# Shaping a nanobody against a fungal lipocalin-like protein

The target, a lipocalin-like domain-containing protein from Aspergillaceae: MGSQHDIEQALLGSWSLLEFRSQLQDGGEMFPMGKGARGIINYNPNGRMSVQLQPAVIKKVKETVNDLLAYTGRYSVETKSDGSVMVKHHLELCSWPEEDGSYQSRKVELFENQLVLSSPAPLNVEGIAQRIVLRWQKIE

The starting nanobody (VHH): EVQLQASGGGLVQAGGSLRLSCAASRSNIIFLTMGWYRQAPGKQRELVASILLSGETKYPDSVKGRFAISRDNAENTVYLQMNSLKPEDTAVYYCNTFTYFDKQFWGQGTQVTVSS

Structure prediction before any mutation:
């Protein structure tokens, strides 16, 4: 992995979701949105990003949009002292309005045409540590 | 703000059953995981059941086969069917949810008391 600038350049573009999983502390995996979840994430040169995620299991069919999560905002990349790389998303508009103005951090790993974004640390739910992991493929 | 309302606790004889429910105040939020935890006096809070949006479930051995979790994704409501209850199941039961944004929400708890 190169410099922070190299990582910022590598993020640019559009990526389609390959897999959305929850990684458990014991090494197990679960698929909270189902194995067929779909999504697109975009990172633009003007410092803006957007995400659309759709679970494989769409159960909310009332007068609302199907279980689609969408948000857009700004992003920045930070390299930590231990060499790990984080992207921070500053949400400006979200399909869940209470998240407007909030920040989301993801650990960044890049491999050829794949991007992995994950929870920076395990999410502690007393007795179960979990980490969200999203694997993306570059859209040409 | 997301609020979780748990209900269905009470006093029951050993061998009996109870059904807990927990409804979220918002139906338009996608909860990746919904679950039930319990805490007996002097003990650590422990997981008793979790269920993903996909329907995938997880149980510790202490309740496996006796408890069944389910969820209604349209109403963002999670249920816990507790069968073959034992005195050691006596605890305050809490519902819990996680969202995509790494946020956790807890209900206020409902008391379950199992008499011998």

The site lies largely on the target's strands. The binder's CDR3 loop meets a hydrophobic patch that includes target Phe20, Leu69, Tyr71 and Trp96, bordered by charged Glu99 and Arg106. CDR1 also reaches Trp96, CDR2 lies along target Met30 to Pro32, and the framework meets target Val125 to Ile128.

Numbering is sequential along each chain, not by antibody convention. All structures and shifts in binding are computed, with no experiment to confirm them. Each mutant is made from, and compared with, the best design so far, called the template.

## F101R and D102E

What happens when CDR3 takes arginine at 101 and glutamate at 102? Predicted binding is greatly reduced. The template's Phe101 nestles among target Leu69, Tyr71, Leu91, Cys94 and Trp96, while its Asp102 forms a salt bridge with target Arg106 and a hydrogen bond with Ser119. The mutant cannot be placed reliably. Burying a charge at 101 is a plausible cause, though the changes are not separated here.

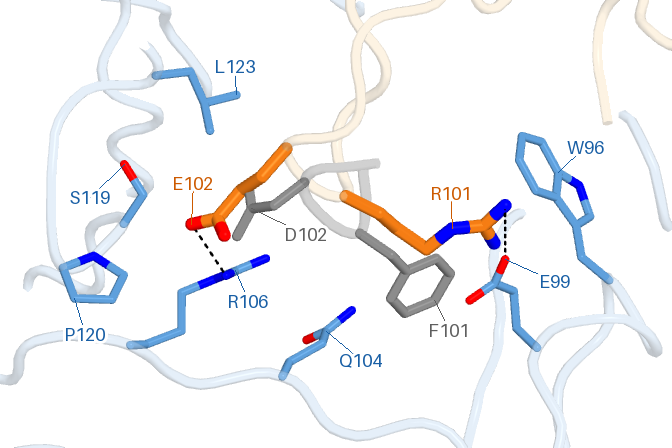
F101R and D102E near target Trp96, Glu99 and Arg106, with old side chains gray, new ones orange and target residues blue. These views use one predicted model apiece and draw its polar contacts as dashes; the text goes by what most predictions agree on, which may be fewer bonds.

## D102N

How does neutral asparagine fare at binder position 102? Predicted binding is essentially unchanged, and the template stays. The links to target Arg106 and Ser119 give way to a hydrogen bond with target Gln104, and CDR1 contacts shift. The salt bridge therefore seems replaceable.

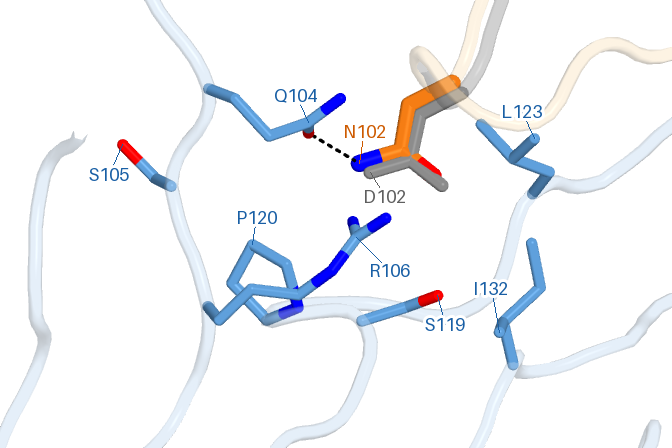
D102N with target Gln104, Arg106 and Ser119.

## L53Q and Y100R

What follows from glutamine at 53 in CDR2 and arginine at 100 in CDR3? The mutant is predicted to bind far worse. In the template, binder Leu53 touches target Pro55, and binder Tyr100 lies against target Phe20, Leu53, Leu69 and Leu134 while hydrogen-bonding to Tyr71. No dependable arrangement emerges for the mutant. Arginine probably suits that oily pocket poorly, but the glutamine may contribute.

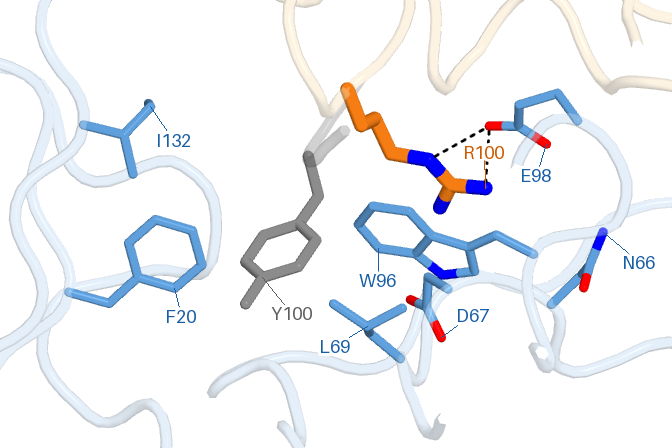
Y100R with target Phe20, Leu69 and Trp96.

## Y100W

What does the larger ring system of tryptophan do at binder position 100? It is predicted to impair binding. Trp100 keeps the pocket contacts and a hydrogen bond to target Tyr71, even adding Trp96 and Ile132. However, its backbone hydrogen bond to target Arg106 disappears, as does the bond from binder Asp102 to target Ser119. The extra bulk may nudge the loop out of place.

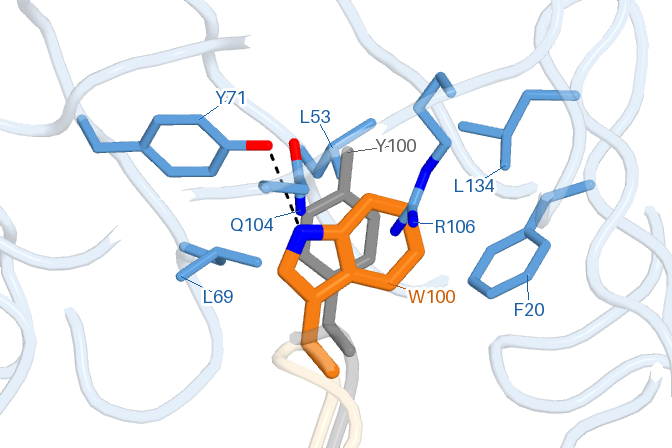
Y100W with target Phe20, Tyr71 and Arg106.

## R26K and Y100G

How do lysine at 26 in CDR1 and glycine at 100 fare together? Predicted binding is reduced. Binder Arg26 pairs with target Glu98, whereas Lys26 finds no lasting partner, and Gly100 only grazes target Leu69 and Arg106. Both the vacated pocket and the missing salt bridge could matter.

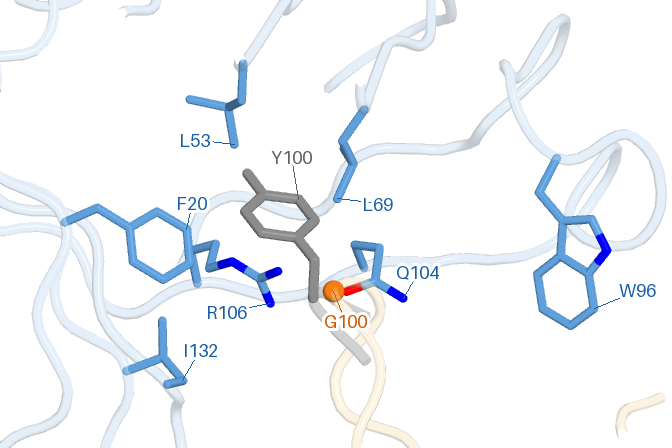
Y100G with target Phe20, Leu69 and Arg106.

## F98L

What if leucine replaces Phe98 in CDR3? Predicted binding stays about the same, and the template keeps phenylalanine. Either residue rests against target Leu123, suggesting that this contact needs a hydrophobic side chain but not necessarily a ring.

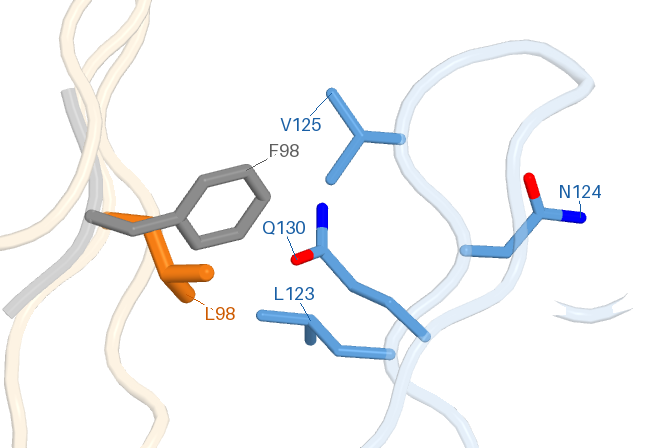
F98L with target Leu123 and Val125.

## Y100L

And what if leucine replaces the binder's Tyr100? This mutant is less likely to bind, by the model. Leu100 retains target Phe20, Leu69 and the backbone bond to Arg106, but no longer reaches target Leu53, Tyr71 or Leu134. Hydrophobicity alone appears insufficient, as leucine is shorter and its side chain cannot hydrogen-bond.

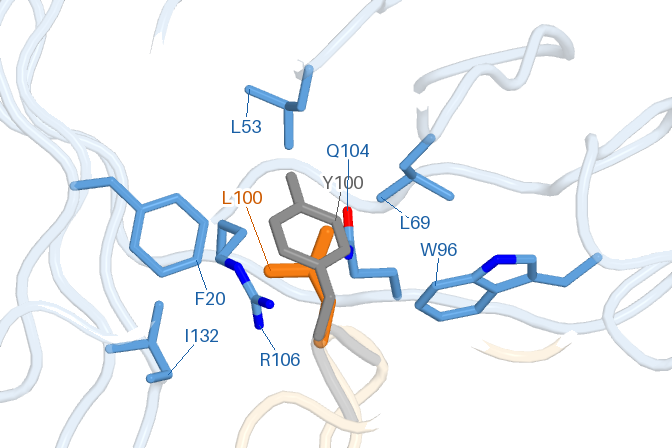
Y100L with target Phe20, Leu53 and Leu69.

## T99V and Y100R

What comes of valine at 99 beside arginine at 100 in CDR3? The pair is predicted to destabilize the complex severely. The template's Thr99 leans on target Trp96, but the mutant's contacts are too uncertain to read. Valine is close to threonine in size, and both Arg100 mutants fare very badly, so suspicion falls on the charge without proving it responsible.

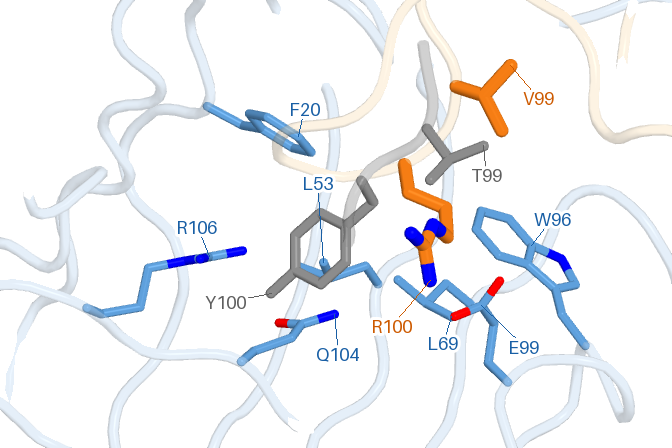
T99V and Y100R with target Phe20, Leu69 and Trp96.

## L32Y

How does tyrosine compare with Leu32 in CDR1? It is predicted to bind worse. Leucine fits against target Phe20, Pro32 and Met33, whereas tyrosine makes no persistent contact. Binder Asn28 also loses its backbone hydrogen bond to target Trp96. The longer, more polar side chain probably cannot fit this nonpolar niche.

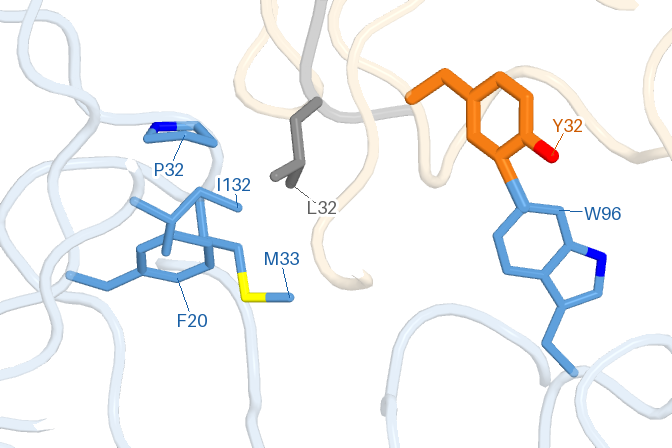
L32Y with target Phe20, Pro32 and Met33.

## F101N

What is the effect of asparagine at binder position 101? Predicted binding is sharply reduced. The ring that sits among target Leu69, Tyr71, Leu91 and Trp96 is gone, and the model finds no convincing way to seat the binder. This lone change marks Phe101 as a likely hydrophobic anchor that a small amide cannot replace.

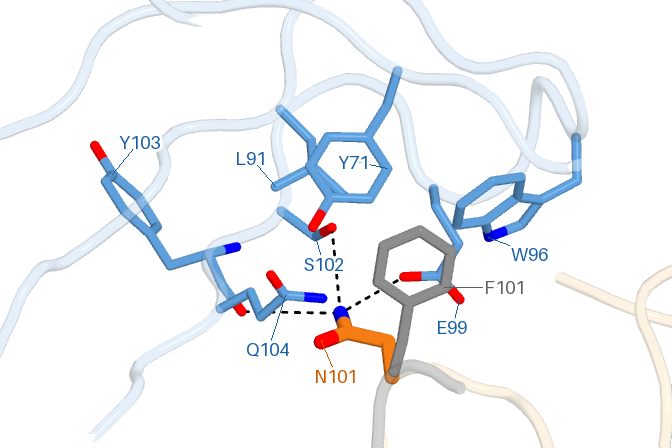
F101N with target Tyr71, Leu91 and Trp96.

## K58R and D102E

What happens with arginine at 58 in CDR2 and glutamate at 102? Predicted binding is improved, and this mutant becomes the template. Lys58 merely brushes the target, while Arg58 settles against its Met30. Glu102 preserves the links to target Arg106 and Ser119, and its longer chain reaches Leu123. Binder Tyr37 gains a hydrogen bond to the backbone of target Glu126, although Tyr100 loses its contact with target Leu134 and its bond to Arg106.

Either change could supply the gain. Since Glu102 is tolerated here, F101R looks like the main fault in the first mutant.

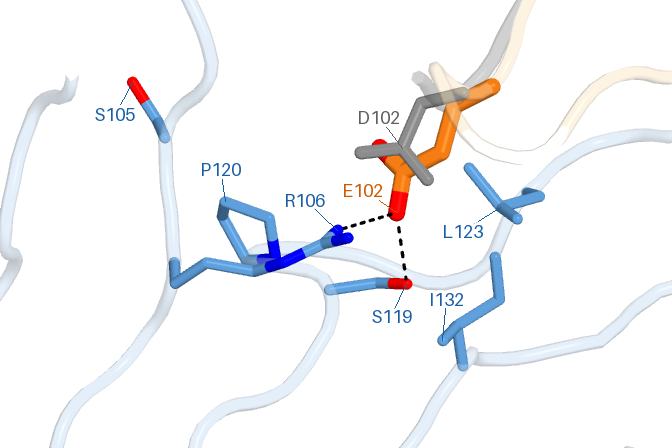
D102E with target Arg106, Ser119 and Leu123.

## N28D and L52N

How does the binder respond to aspartate at 28 in CDR1 and asparagine at 52 in CDR2? It is predicted to bind better, and both changes are carried forward. Position 28 keeps its backbone bond to target Trp96, and position 52 keeps target Pro32 but releases Met30. These local contacts do not explain the gain. A new hydrogen bond from binder Arg58 to the backbone of target Glu126 may contribute.

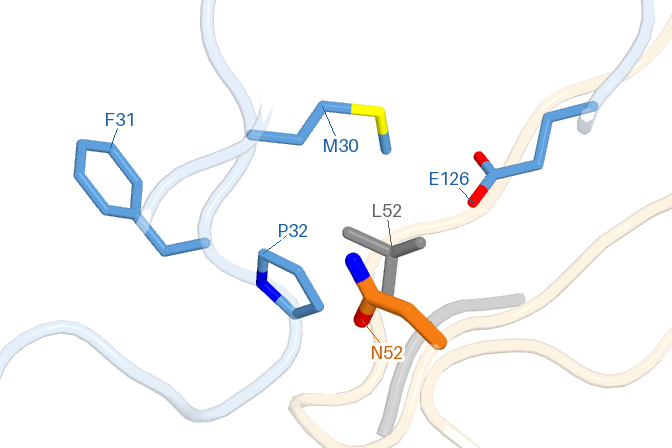
L52N with target Met30, Pro32 and Glu126.

## T33S

What does trimming Thr33 in CDR1 to serine do? It is predicted to stabilize the complex, so Ser33 joins the template. Both residues touch target Glu126. Nearby, binder Leu53 gains target Met33 and binder Glu56 gains target Phe31, while Arg58 loses some contact with target Glu126. Removing a methyl group perhaps lets CDR2 settle closer.

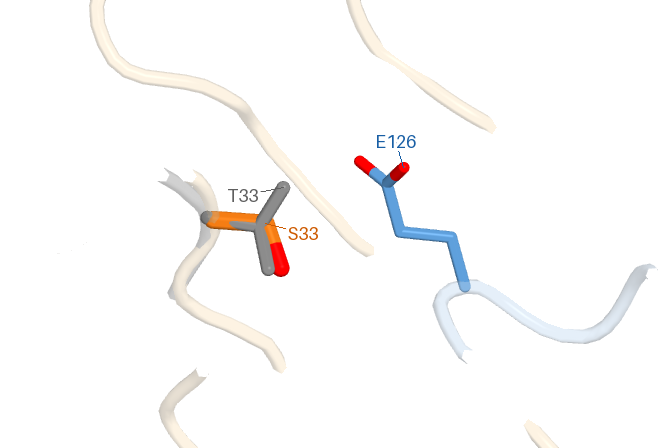
T33S with target Glu126.

## S27F and Y100I

What results from phenylalanine at 27 in CDR1 and isoleucine at 100? Together they are predicted to impair binding. Position 27 has no regular target partner before or after. Ile100 touches target Phe20 and Leu69 and makes a backbone bond to Arg106, but gives up target Leu53 and Tyr71. The resemblance to Y100L suggests an underfilled pocket, although CDR1 contacts also shift.

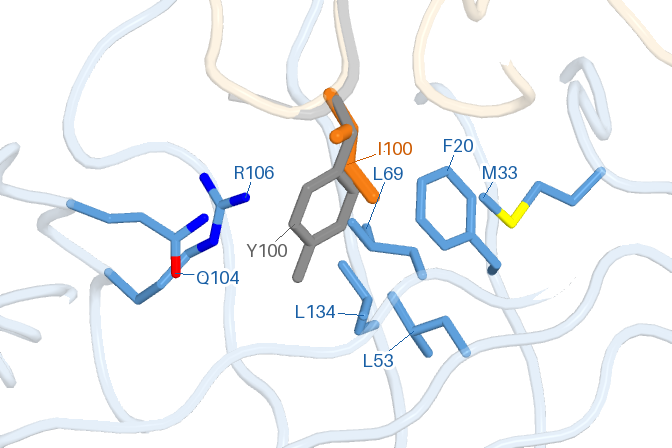
Y100I with target Phe20, Leu53 and Leu69.

## S33H and S50Y

How do histidine at 33 in CDR1 and tyrosine at 50 in CDR2 fare? The mutant is far less likely to bind, by the model. Both serines lie against target Glu126. The replacements contact target Ile128 instead, with His33 hydrogen-bonding to target Ser22 and Tyr50 touching target Met30. Binder Ser54 loses its backbone bond with target Pro32, so the added bulk may pry CDR2 away despite the new contacts.

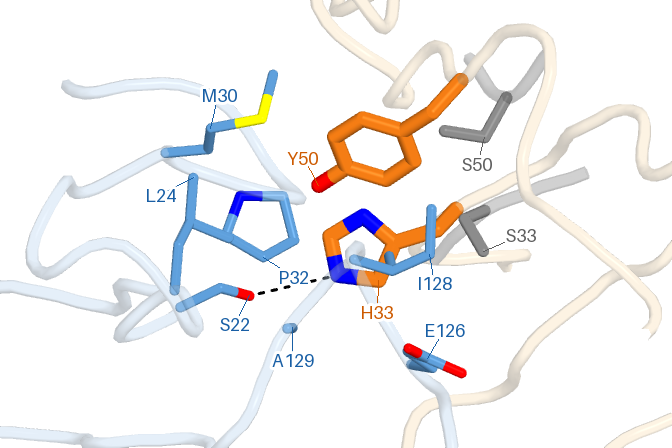
S33H and S50Y with target Ser22, Met30, Glu126 and Ile128.

## The resulting design

The best design carries N28D, T33S, L52N, K58R and D102E. It is predicted to bind far better than the starting nanobody, with a confidently modelled interface.

Its sequence: EVQLQASGGGLVQAGGSLRLSCAASRSDIIFLSMGWYRQAPGKQRELVASINLSGETRYPDSVKGRFAISRDNAENTVYLQMNSLKPEDTAVYYCNTFTYFEKQFWGQGTQVTVSS

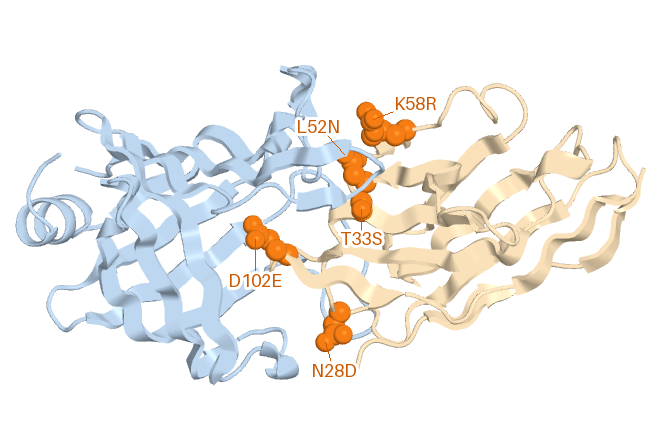
The final complex, with the target pale blue, the binder pale orange and side chains that differ from the start as orange spheres.

## What this target wants

The predictions favor aromatic anchors in CDR3: Tyr100 against target Phe20, Leu53, Leu69 and Tyr71, and Phe101 beside target Leu91 and Trp96. They also favor a compact hydrophobic residue at binder position 32, while 98 accepts phenylalanine or leucine. Position 102 tolerates aspartate or asparagine, and glutamate is favored in combination with Arg58.

Around this core, the model prefers small binder residues at 33 and 50, facing target Glu126, and a CDR2 that hydrogen-bonds to the backbone of target Phe31 and Pro32. Binder Asp28 and Asn52 are supported only as a pair.

The predictions argue against arginine at either anchor, a small polar residue at 101, larger or smaller substitutes for Tyr100, tyrosine at 32, and bulky rings at 33 and 50 together.